The target here is an OsmC family protein from bacteria; the chain used is this one:

Target: MSTSTTDLARLNGIDMTALRRTIDRITADPREGQTTWSIRSVWKGGTRSDHHVESVAIGGRNIDRRFTIPIDEPRELCGTDEFANPQEYLMAALNACMMVGYSAVAGLMGITLTRLEVTTRGDIDLRGFLGIAPSVSAGYDRLSQEVRIAGSGTEEEFRRLHDIVRATSPNFFNLTRAIPVNSHLTIG

The starting design is a minibinder of 63 residues folded into three helices:

Starting design: MKKLTDDELTEKLKLGLIMAQANGVSEDDFMKIADKYRDEYKGNEDEYIVAALMAIAEVRNKQ

Predicted starting complex, target first:
């Protein structure tokens, strides 16, 4: 489909024509819905690391993306406090993934959003990490989340939207189910 | 907002039903959801996709 620079069918910042075309394309050929994501991370000393986006495929087509994400720790955790830490990126990735869902599905529902804010909170007890309190988990026992939303929808419509996003967001799925991680070590 | 032909609307219905049935939602239950949504949002070109997403959410969120 040729792209027109005058196509202004945008809702919530989403090109709705492109979204519908994508749905049609994936329905006609499920291979069009296949995506592969990859990051190569390089230690930079201490608590610092750089994370390079690699090998992105969408619909079987390799996509050249060049982003580097710098990560550190706060000084309280032996970092330099120069960049956000792993917990902050984990929560940002959850929130941002859900926000894409809210924006796109609201558009499909004909709803214009005027406010969308997602706050995620969790507590980690570092004794779990240190292994010095056997009953303390290494990570979160739970995450709590507040979604603040406003726009042209009714309360019932926003509740439906919330239910759909919780049921279909990849990162909501990724943080609410155990995902196997096959980890292999090479020395040298 | 784009107006769909009868054939285009039928294809959207088929898509929504396929999505719902893949998630264990019966045709009868999908049609109840679609009829309820239509009463609220008649004329929305995406009505059957939204109905399917609502049906999927009902099934998945009960787990």
């Amino acid at each position: 489909m040729s792209t027109s620079t005058t196509d202004l069918a945008r809702l919530n910042g989403i090109d709705m024509t492109a979204l519908r075309r994508t749905i049609d394309r994936i329905t006609a050929d499920p291979r069009e819905g296949q995506t592969t994501w990859s990051i190569r991370s390089v230690w930079k000393g201490g608590t610092r690391s750089d994370h390079h986006v690699e090998s992105v495929a969408i619909g079987g087509r390799n996509i050249d993306r060049r982003f580097t994400i710098p990560i550190d720790e706060p000084r309280e955790l032996c970092g330099t406090d120069e960049f956000a830490n792993p917990q902050e990126y984990l929560m940002a990735a959850l929130n941002a993934c859900m926000m894409v869902g809210y924006s796109a599905v609201a558009g499909l529902m004909g709803i214009t959003l005027t406010r969308l804010e997602v706050t995620t909170r969790g507590d980690i007890d570092l004794r779990g990490f240190l292994g010095i309190a056997p009953s303390v988990s290494a990570g979160y026992d739970r995450l709590s989340q507040e979604v603040r939303i406003a726009g042209s929808g009714t309360e019932e419509e926003f509740r439906r939207l919330h239910d759909i996003v919780r049921a279909t967001s990849p990162n909501f799925f990724n943080l609410t189910r155990a995902i196997p991680v096959n980890s292999h070590l090479t020395i040298g | 907002m784009k107006k769909l032909t009868d054939d285009e609307l039928t294809e959207k219905l088929k898509l929504g039903l396929i999505m719902a049935q893949a998630n264990g939602v019966s045709e009868d239950d999908f049609m109840k959801i679609a009829d309820k949504y239509r009463d609220e949002y008649k004329g929305n070109e995406d009505e059957y996709i939204v109905a399917a997403l609502m049906a999927i959410a009902e099934v998945r969120n009960k787990q």

It sits across several target helices. From the binder's helix 1, Leu15 packs on the target's Thr27. In helix 2, Glu40 forms a salt bridge with Arg160, although the like-charged Glu156 is close by. The loop after it carries Tyr41, which hydrogen-bonds to Glu157, and Glu45 and Asp46, which both form salt bridges with Arg20. In helix 3, Val50 and Leu53 cover a greasy patch of Val105, Leu108, Met109 and Ile164, while the side chains of Arg60 and Asn61 hydrogen-bond to the backbone of Ala167 and Asp163.

The structures and the outcomes below are all computed, by comparing how a prediction model scores each interface, and none is measured. Each variant is compared with the baseline, the best design so far, and replaces it only if it does better.

## Trial 1: L15S, K42P, E45K

What happens when helix 1 swaps a greasy residue for a small polar one (L15S), while the loop after helix 2 takes K42P and E45K?

Result: The variant is predicted to bind better, and it becomes the baseline.

Leu15 only packs on the target's Thr27. Ser15 keeps that packing and adds hydrogen bonds to Asp24 and Thr27. Nearby, the binder's Met19 now packs on Thr27 too. The loop changes look less useful: residue 42 has no steady contact before or after, and Lys45 gives up Glu45's salt bridge with Arg20. A likely reason for the gain is that a small polar side chain suits the polar pair Asp24 and Thr27, but the three changes arrive together.

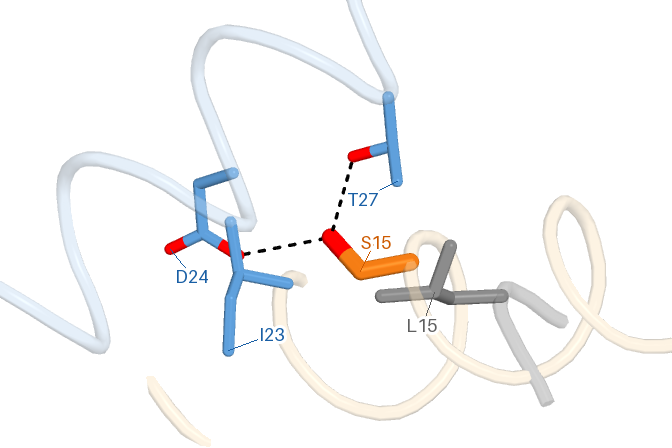
Close-up of L15S, with the old side chain in gray, the new one in orange and the target's Ile23, Asp24 and Thr27 in blue. Throughout, dashed lines are the polar contacts of just the one model drawn; a bond that most other predictions lack is treated as absent in the text.

## Trial 2: K2Y, K12L, K45Q

Three binder lysines are replaced at once, by K2Y near the start of the chain, K12L in helix 1 and K45Q in the loop. Does the interface miss them?

Result: The modelled interface improves, and this variant is the new baseline.

Lys2 has no steady contact, whereas Tyr2 packs on the target's Thr5. Lys12 only grazes Arg20, whereas Leu12 packs on it, and the binder's Leu4 now does the same. Residue 45 stays out of contact. The gain may come from removing positive charge near the positively charged Arg20, though no single change can claim it.

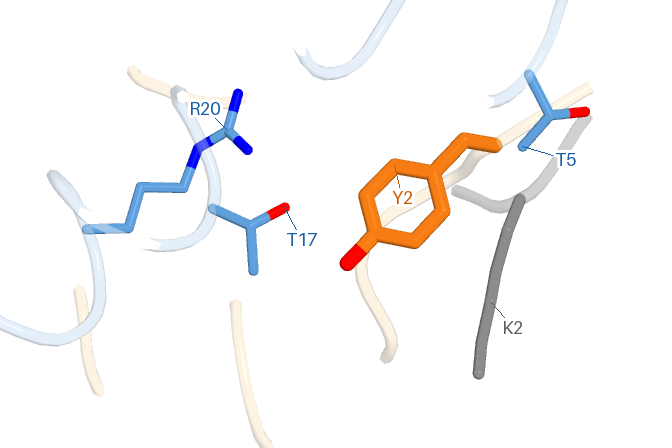
Close-up of K2Y beside the target's Thr5, Thr17 and Arg20.

## Trial 3: M1A, E40Q, A57F

How does the baseline respond to a trimmed first residue (M1A), a neutral side chain in helix 2 (E40Q) and a large ring in helix 3 (A57F)?

Result: The variant comes out far behind in the prediction, and the baseline stays.

In the baseline, Met1 lightly touches the target's Thr5, Glu40 holds its salt bridge with Arg160, and Ala57 packs on Asp163 and Ile164. With the changes, the model no longer places the binder with confidence, so there are no new contacts to read. One plausible cause is size: Ala57 already lies against the target, leaving little obvious room for a phenyl ring.

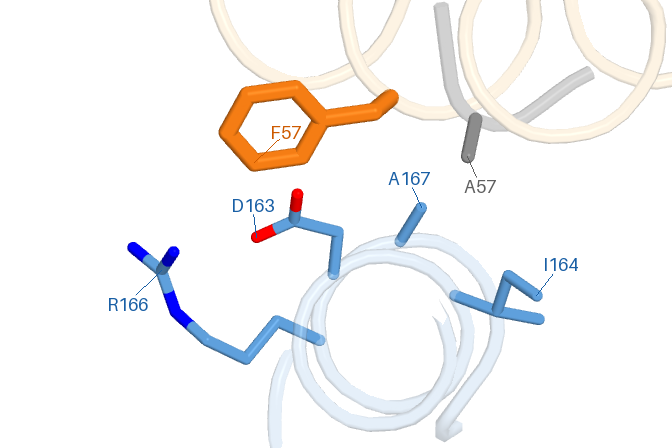
Close-up of A57F, with the target's Asp163, Ile164, Arg166 and Ala167.

## Trial 4: L12V, M54F, R60K

Can similar side chains stand in for one another, with L12V in helix 1 and M54F and R60K in helix 3?

Result: The variant is predicted to bind much more weakly, and the baseline is kept.

Here the modelled pose survives. Phe54 even gains contacts, packing on the target's Met109 and Ile164 as well as Arg160, which Met54 already covered. The losses are elsewhere. Val12 drops the packing on Arg20 and only brushes Asp24, and Lys60 still packs on Ala167 but loses Arg60's hydrogen bond to its backbone. Those two losses probably outweigh what Phe54 adds.

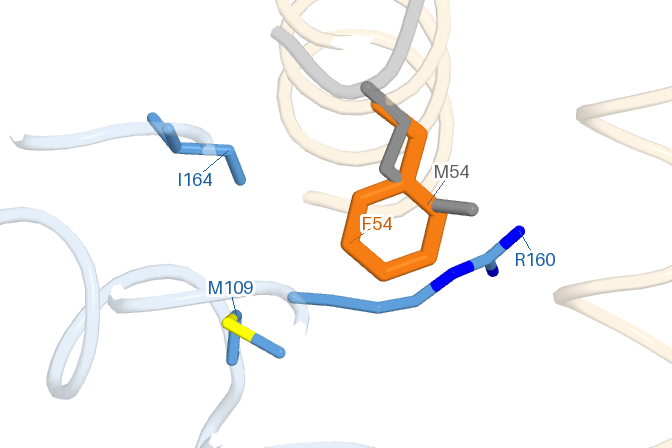
Close-up of M54F, with the target's Met109, Arg160 and Ile164.

## Trial 5: S15E, E40K, M54E

What if charge is rearranged at three contact points, by S15E in helix 1, E40K in helix 2 and M54E in helix 3?

Result: The change is predicted to be severely damaging, so the baseline stands.

Ser15 hydrogen-bonds to the target's Asp24 and Thr27, Glu40 pairs with Arg160, and Met54 packs on that same arginine. The variant yields no trustworthy placement. Charge offers a reasonable explanation: Glu15 would face the negative Asp24, and Lys40 would face the positive Arg160.

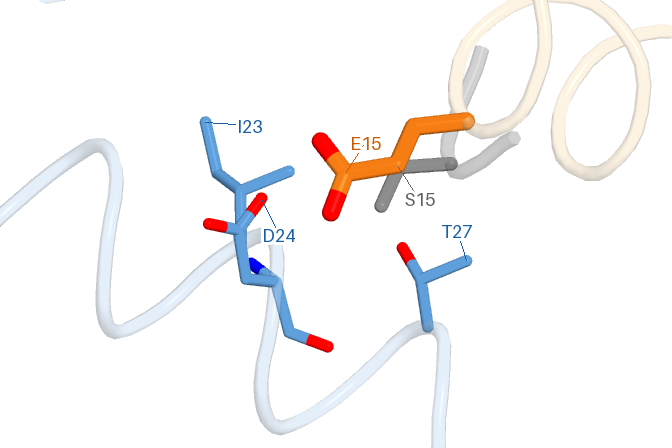
Close-up of S15E, with the target's Ile23, Asp24 and Thr27.

## Trial 6: Y2F, Y37F, D46L

Two tyrosines lose their hydroxyls (Y2F, Y37F) and a loop aspartate becomes greasy (D46L). How much does that polarity matter?

Result: The modelled interface deteriorates sharply, and the baseline is unchanged.

Tyr2 packs on the target's Thr5, and Tyr37, in helix 2, makes only light contact with Met109, Glu157 and Arg160. Asp46 does more, packing on Arg20 and Leu108 and forming a salt bridge with Arg20. The variant's position is too uncertain to interpret. Losing that salt bridge is the likeliest harm, since leucine carries no charge, but the trial cannot separate it from the other changes.

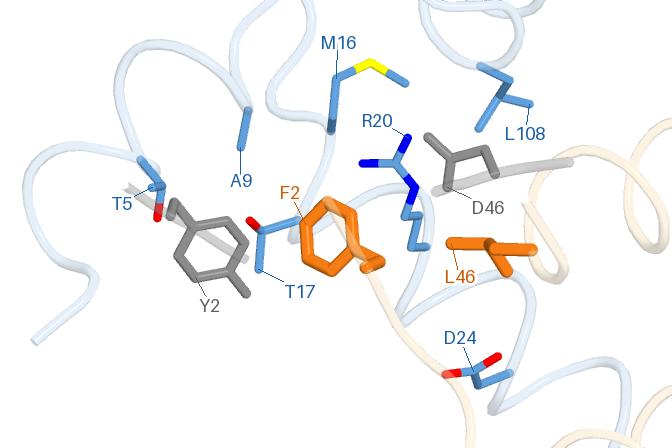
Close-up of D46L and Y2F, with the target's Thr5, Ala9, Met16, Thr17, Arg20, Asp24 and Leu108.

## Trial 7: E11K, A57F, N61Y

Does reversing a charge in helix 1 (E11K) go well with two aromatic rings in helix 3 (A57F, N61Y)?

Result: The variant is predicted to bind far worse, and the baseline carries on.

Glu11 barely reaches the target's Asp24, so a lysine there might look attractive on charge alone. In helix 3, Ala57 packs on Asp163 and Ile164, and Asn61 hydrogen-bonds to the backbone of Asp163. The model finds no reliable pose for the variant. Two bulky rings in place of two smaller side chains may simply crowd this contact.

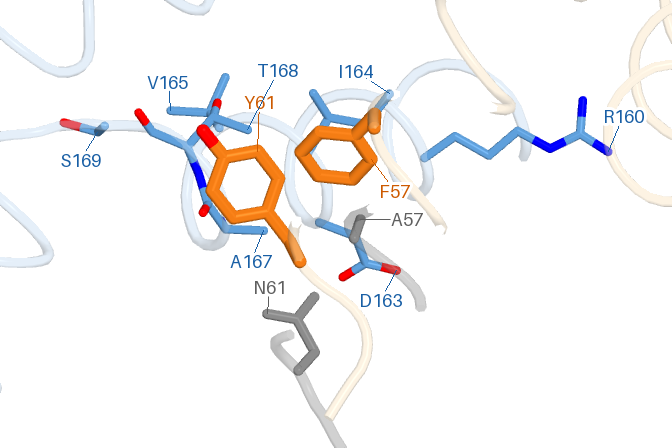
Close-up of A57F and N61Y, the variant laid onto the earlier design's pose, with the target's Arg160, Asp163, Ile164, Val165, Ala167, Thr168 and Ser169.

## Trial 8: L12I, S15K, A57S

Is a salt bridge worth more than a hydrogen bond beside the target's Asp24? S15K poses the question, alongside L12I in helix 1 and A57S in helix 3.

Result: The variant falls far behind in the prediction, leaving the baseline in place.

Lys15 does form a salt bridge with Asp24 and still packs on Thr27, while Ser57 keeps Ala57's packing on Asp163 and Ile164. But Ile12 has no steady contact, and the binder's Leu4 also lets go of Arg20. The lost packing on Arg20 probably contributes, though the contacts don't fully account for so large a drop.

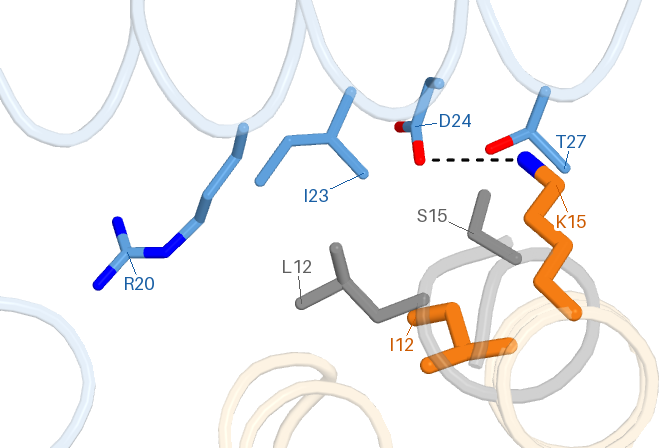
Close-up of S15K and L12I, with the target's Arg20, Ile23, Asp24 and Thr27.

## Trial 9: S15A, V50I, R60S

What do a lost hydroxyl (S15A), a slightly larger greasy side chain (V50I) and a much shorter polar one (R60S) do together?

Result: The variant is predicted to bind much worse, so the baseline remains.

Ser15 hydrogen-bonds to the target's Asp24 and Thr27, Val50 packs on Leu108 and Met109, and Arg60 both packs on Ala167 and bonds to its backbone. None of this can be traced in the variant, whose pose is unreliable. Alanine's side chain cannot hydrogen-bond, which may be part of the trouble.

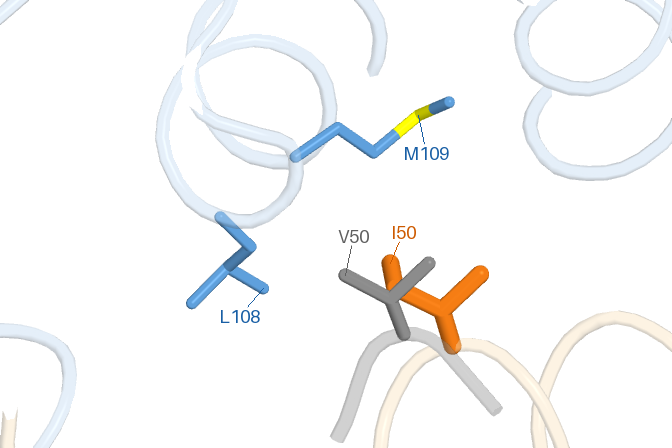
Close-up of V50I, with the target's Leu108 and Met109.

## Trial 10: I18L, Y37V, L53M

All three replacements are hydrophobic: I18L in helix 1, Y37V in helix 2 and L53M in helix 3. Will the greasy contacts adapt?

Result: The modelled interface is far worse, and the baseline holds.

Ile18 packs on the target's Thr27, Tyr37 makes light contact with Met109, Glu157 and Arg160, and Leu53 packs on Val105 and Ile164. The variant's placement is no longer dependable. These are mostly mild swaps, and the contacts don't explain why the predicted loss is so large.

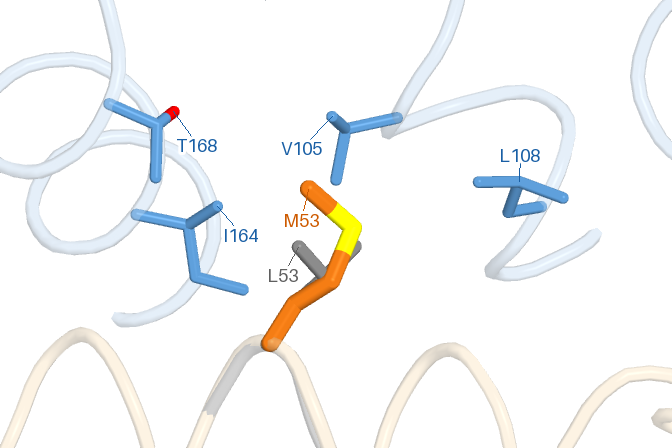
Close-up of L53M, with the target's Val105, Leu108, Ile164 and Thr168.

## Trial 11: Y41F, L53F, M54W

Would more aromatic surface help? L53F and M54W add rings in helix 3, while Y41F removes a hydroxyl in the loop.

Result: The variant is predicted to be strongly damaging, and the baseline is retained.

Tyr41 packs on the target's Glu157, Leu53 on Val105 and Ile164, and Met54 on Arg160. With the changes, the model can't settle the binder on the surface. Two larger side chains next to each other may be too much for a contact already filled by leucine and methionine.

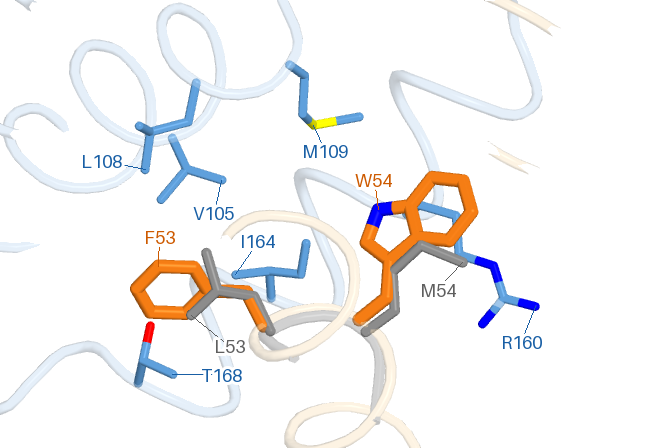
Close-up of L53F and M54W, with the target's Val105, Leu108, Met109, Arg160, Ile164 and Thr168.

## Trial 12: E11D, M54E, N61K

What comes of shortening an acid (E11D), placing another near an arginine (M54E) and turning an amide into a positive charge (N61K)?

Result: The variant is predicted to bind far more weakly, and the baseline stays put.

Glu11 hardly touches the target's Asp24. Met54 packs on Arg160, where a glutamate could in principle pair with the positive charge, yet no confident complex emerges. Asn61's side chain bonds to the backbone of Asp163, and losing that amide is a plausible part of the damage.

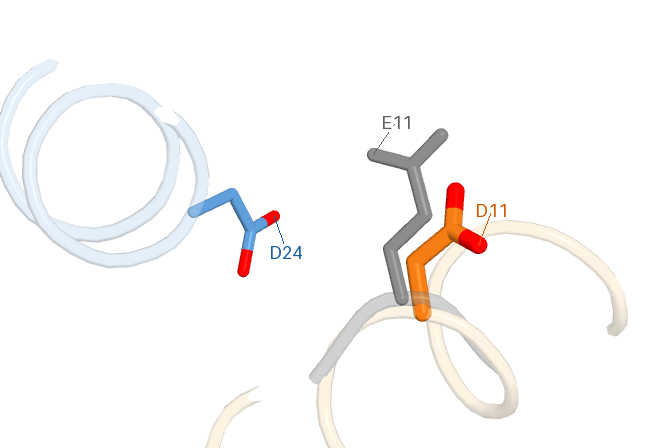
Close-up of E11D, the variant laid onto the earlier design's pose, with the target's Asp24.

## Trial 13: E11D, A22K, N61Q

Can glutamine replace asparagine (N61Q) when it has the same amide on a longer side chain? E11D and A22K, both in helix 1, come with it.

Result: The variant comes out far behind in the prediction, and the baseline is not replaced.

Glu11 is at the edge of contact with the target's Asp24, and Ala22 has no steady contact at all. Asn61, with its hydrogen bond to the backbone of Asp163, has the most to lose. The model gives no firm pose, so the fate of that bond is unseen here, but the extra length of glutamine may not suit it.

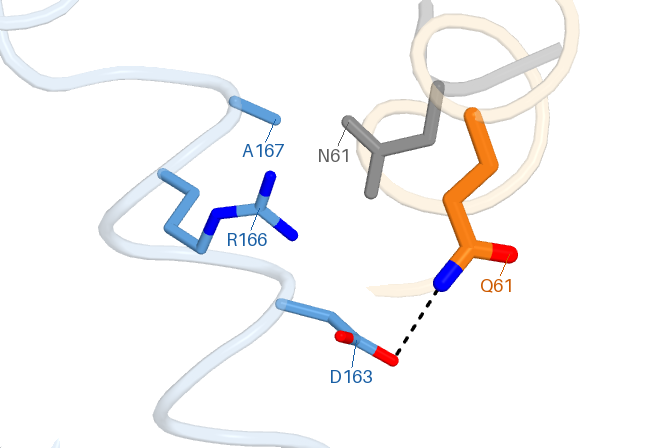
Close-up of N61Q, with the target's Asp163, Arg166 and Ala167.

## Trial 14: Y2K, Y41F, N61Q

N61Q returns with different partners, Y2K near the start of the chain and Y41F in the loop. What do the contacts show this time?

Result: The variant is predicted to bind much worse, and the baseline survives.

The pose is readable. Lys2 loses Tyr2's packing on the target's Thr5, while Phe41 still packs on Glu157. Gln61 barely touches Asp163, and the hydrogen bond to its backbone is gone. The lost bond and the lost packing both fit the decline, but their shares can't be separated.

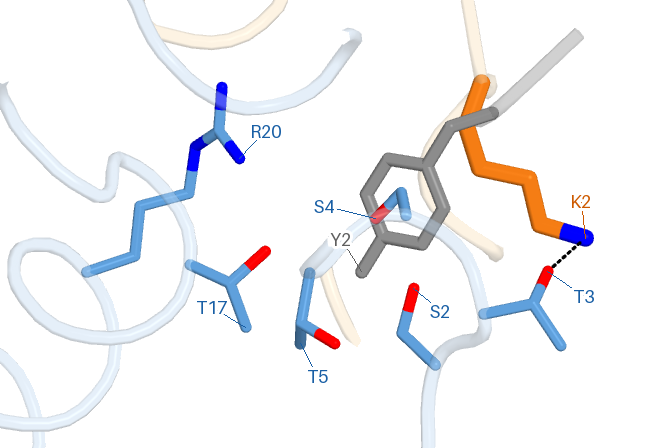
Close-up of Y2K, with the target's Ser2, Thr3, Ser4, Thr5, Thr17 and Arg20.

## Trial 15: E40D, Y41F, I49Y

How sensitive is the interface to a shorter acid (E40D), a missing hydroxyl (Y41F) and a ring at the start of helix 3 (I49Y)?

Result: The modelled interface deteriorates greatly, so the baseline persists.

Glu40 makes the salt bridge with the target's Arg160, Tyr41 packs on Glu157, and Ile49 packs on Ile23 and Leu108. The variant has no dependable pose. Tyrosine is larger and more polar than isoleucine, so it may sit poorly between two greasy target residues.

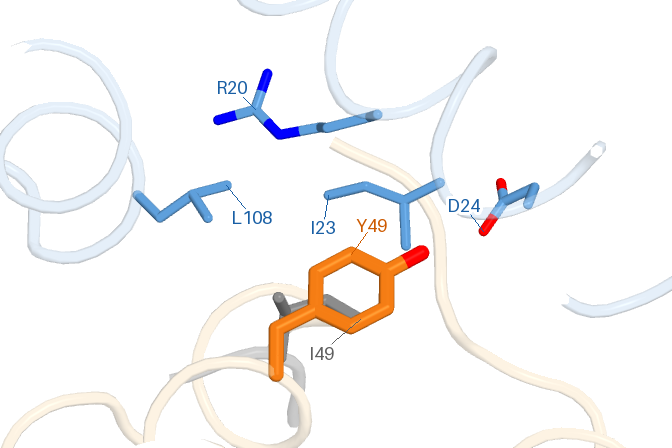
Close-up of I49Y, with the target's Arg20, Ile23, Asp24 and Leu108.

## Trial 16: S15E, I18E, M31Y

What do two new acids in helix 1 (S15E, I18E) do near the target's Asp24, with M31Y added in helix 2?

Result: The variant is predicted to bind far worse, and the baseline is kept.

Glu15 still packs on Asp24 and Thr27, but it places like charges side by side and loses Ser15's hydrogen bonds. Glu18 barely touches Thr27, where Ile18 packed, and the binder's Leu12 loses Arg20. Residue 31 has no steady contact either way. Repulsion between the acids is a likely contributor.

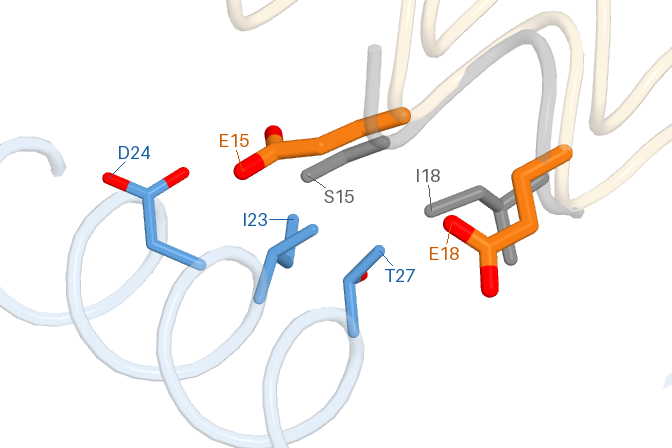
Close-up of S15E and I18E, with the target's Ile23, Asp24 and Thr27.

## Trial 17: E40D, R60Y, N61D

Does the polar end of helix 3 accept a tyrosine and an acid (R60Y, N61D), with E40D in helix 2?

Result: The variant is predicted to be highly damaging, and the baseline remains.

Arg60 and Asn61 hydrogen-bond to the backbone of the target's Ala167 and Asp163, and Glu40 pairs with Arg160. The variant can't be positioned with confidence. Asp61 would bring a negative charge near the negative Asp163, a plausible source of strain.

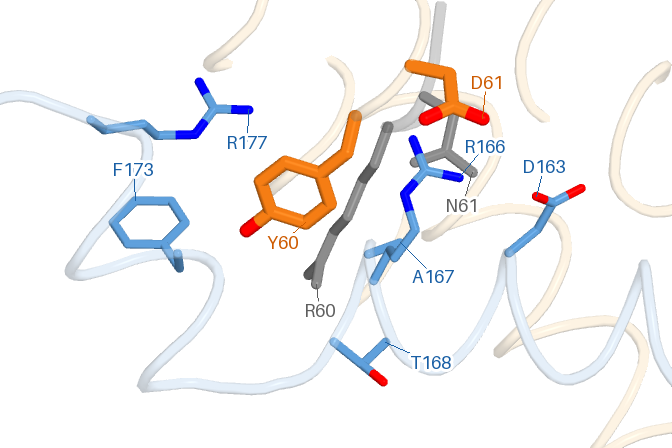
Close-up of R60Y and N61D, with the target's Asp163, Arg166, Ala167, Thr168, Phe173 and Arg177.

## Trial 18: L12K, S15L, A57V

L12K and S15L bring back two residues of the starting design, and A57V enlarges a small side chain in helix 3. Does the interface tolerate them?

Result: The variant is predicted to bind much more weakly, and the baseline stands.

Leu12 packs on the target's Arg20, Ser15 hydrogen-bonds to Asp24 and Thr27, and Ala57 packs on Asp163 and Ile164. No reliable pose remains to show what replaces them. Lys12 would again set a positive charge near Arg20, which may count against it.

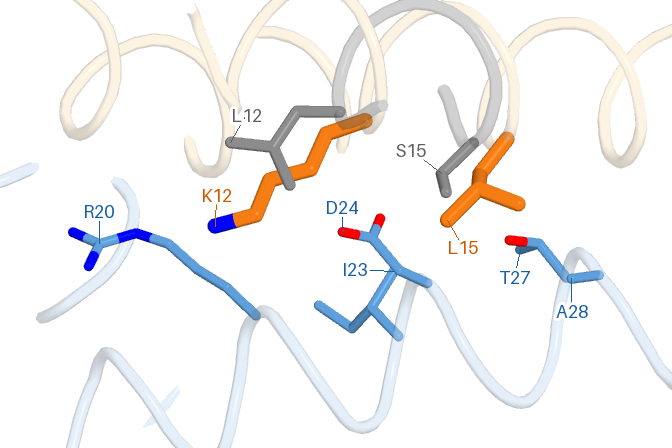
Close-up of S15L and L12K, the variant laid onto the earlier design's pose, with the target's Arg20, Ile23, Asp24, Thr27 and Ala28.

## The best design

The overall best is the variant from trial 2, which also carries the changes of trial 1 at positions 15 and 42. It is predicted to bind far better than the starting design, with a confidently modelled interface.

Final design: MYKLTDDELTELLKSGLIMAQANGVSEDDFMKIADKYRDEYPGNQDEYIVAALMAIAEVRNKQ

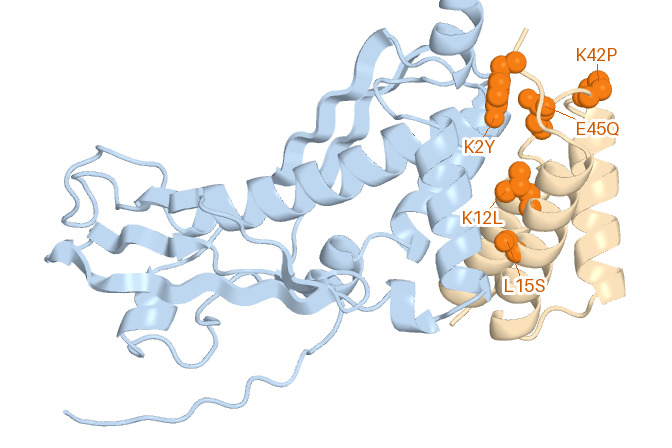
The whole final complex, with the target in pale blue, the binder in pale orange and the side chains that differ from the start as orange spheres.

## What this target wants from a binder

The predictions favor a small polar residue at position 15, where serine hydrogen-bonds to the target's Asp24 and Thr27. Variants with alanine, leucine, lysine or glutamate there all do worse, always with other changes alongside. Next to it, leucine at 12 covers Arg20, and valine, isoleucine and lysine all appear in losing variants. Tyrosine at 2 adds packing on Thr5.

The greasy center calls for side chains that fit: Ile18 on Thr27, Ile49 on Ile23 and Leu108, Val50 on Leu108 and Met109, and Leu53 on Val105 and Ile164. Ala57 is best left small, though even serine sits in a losing variant. Met54 packs on Arg160, and neither larger rings nor an acid come with a gain.

Around these, charge and hydrogen bonds matter. Glu40 and Asp46 pair with Arg160 and Arg20, while Arg60 and Asn61 hold the backbone of Ala167 and Asp163. No replacement tried at these four positions is part of an improvement.

What the predictions advise against is acid near Asp24, extra positive charge near Arg20, and bulk where helix 3 already lies close. These lessons stay tentative, because every variant combines three changes and none isolates a single one.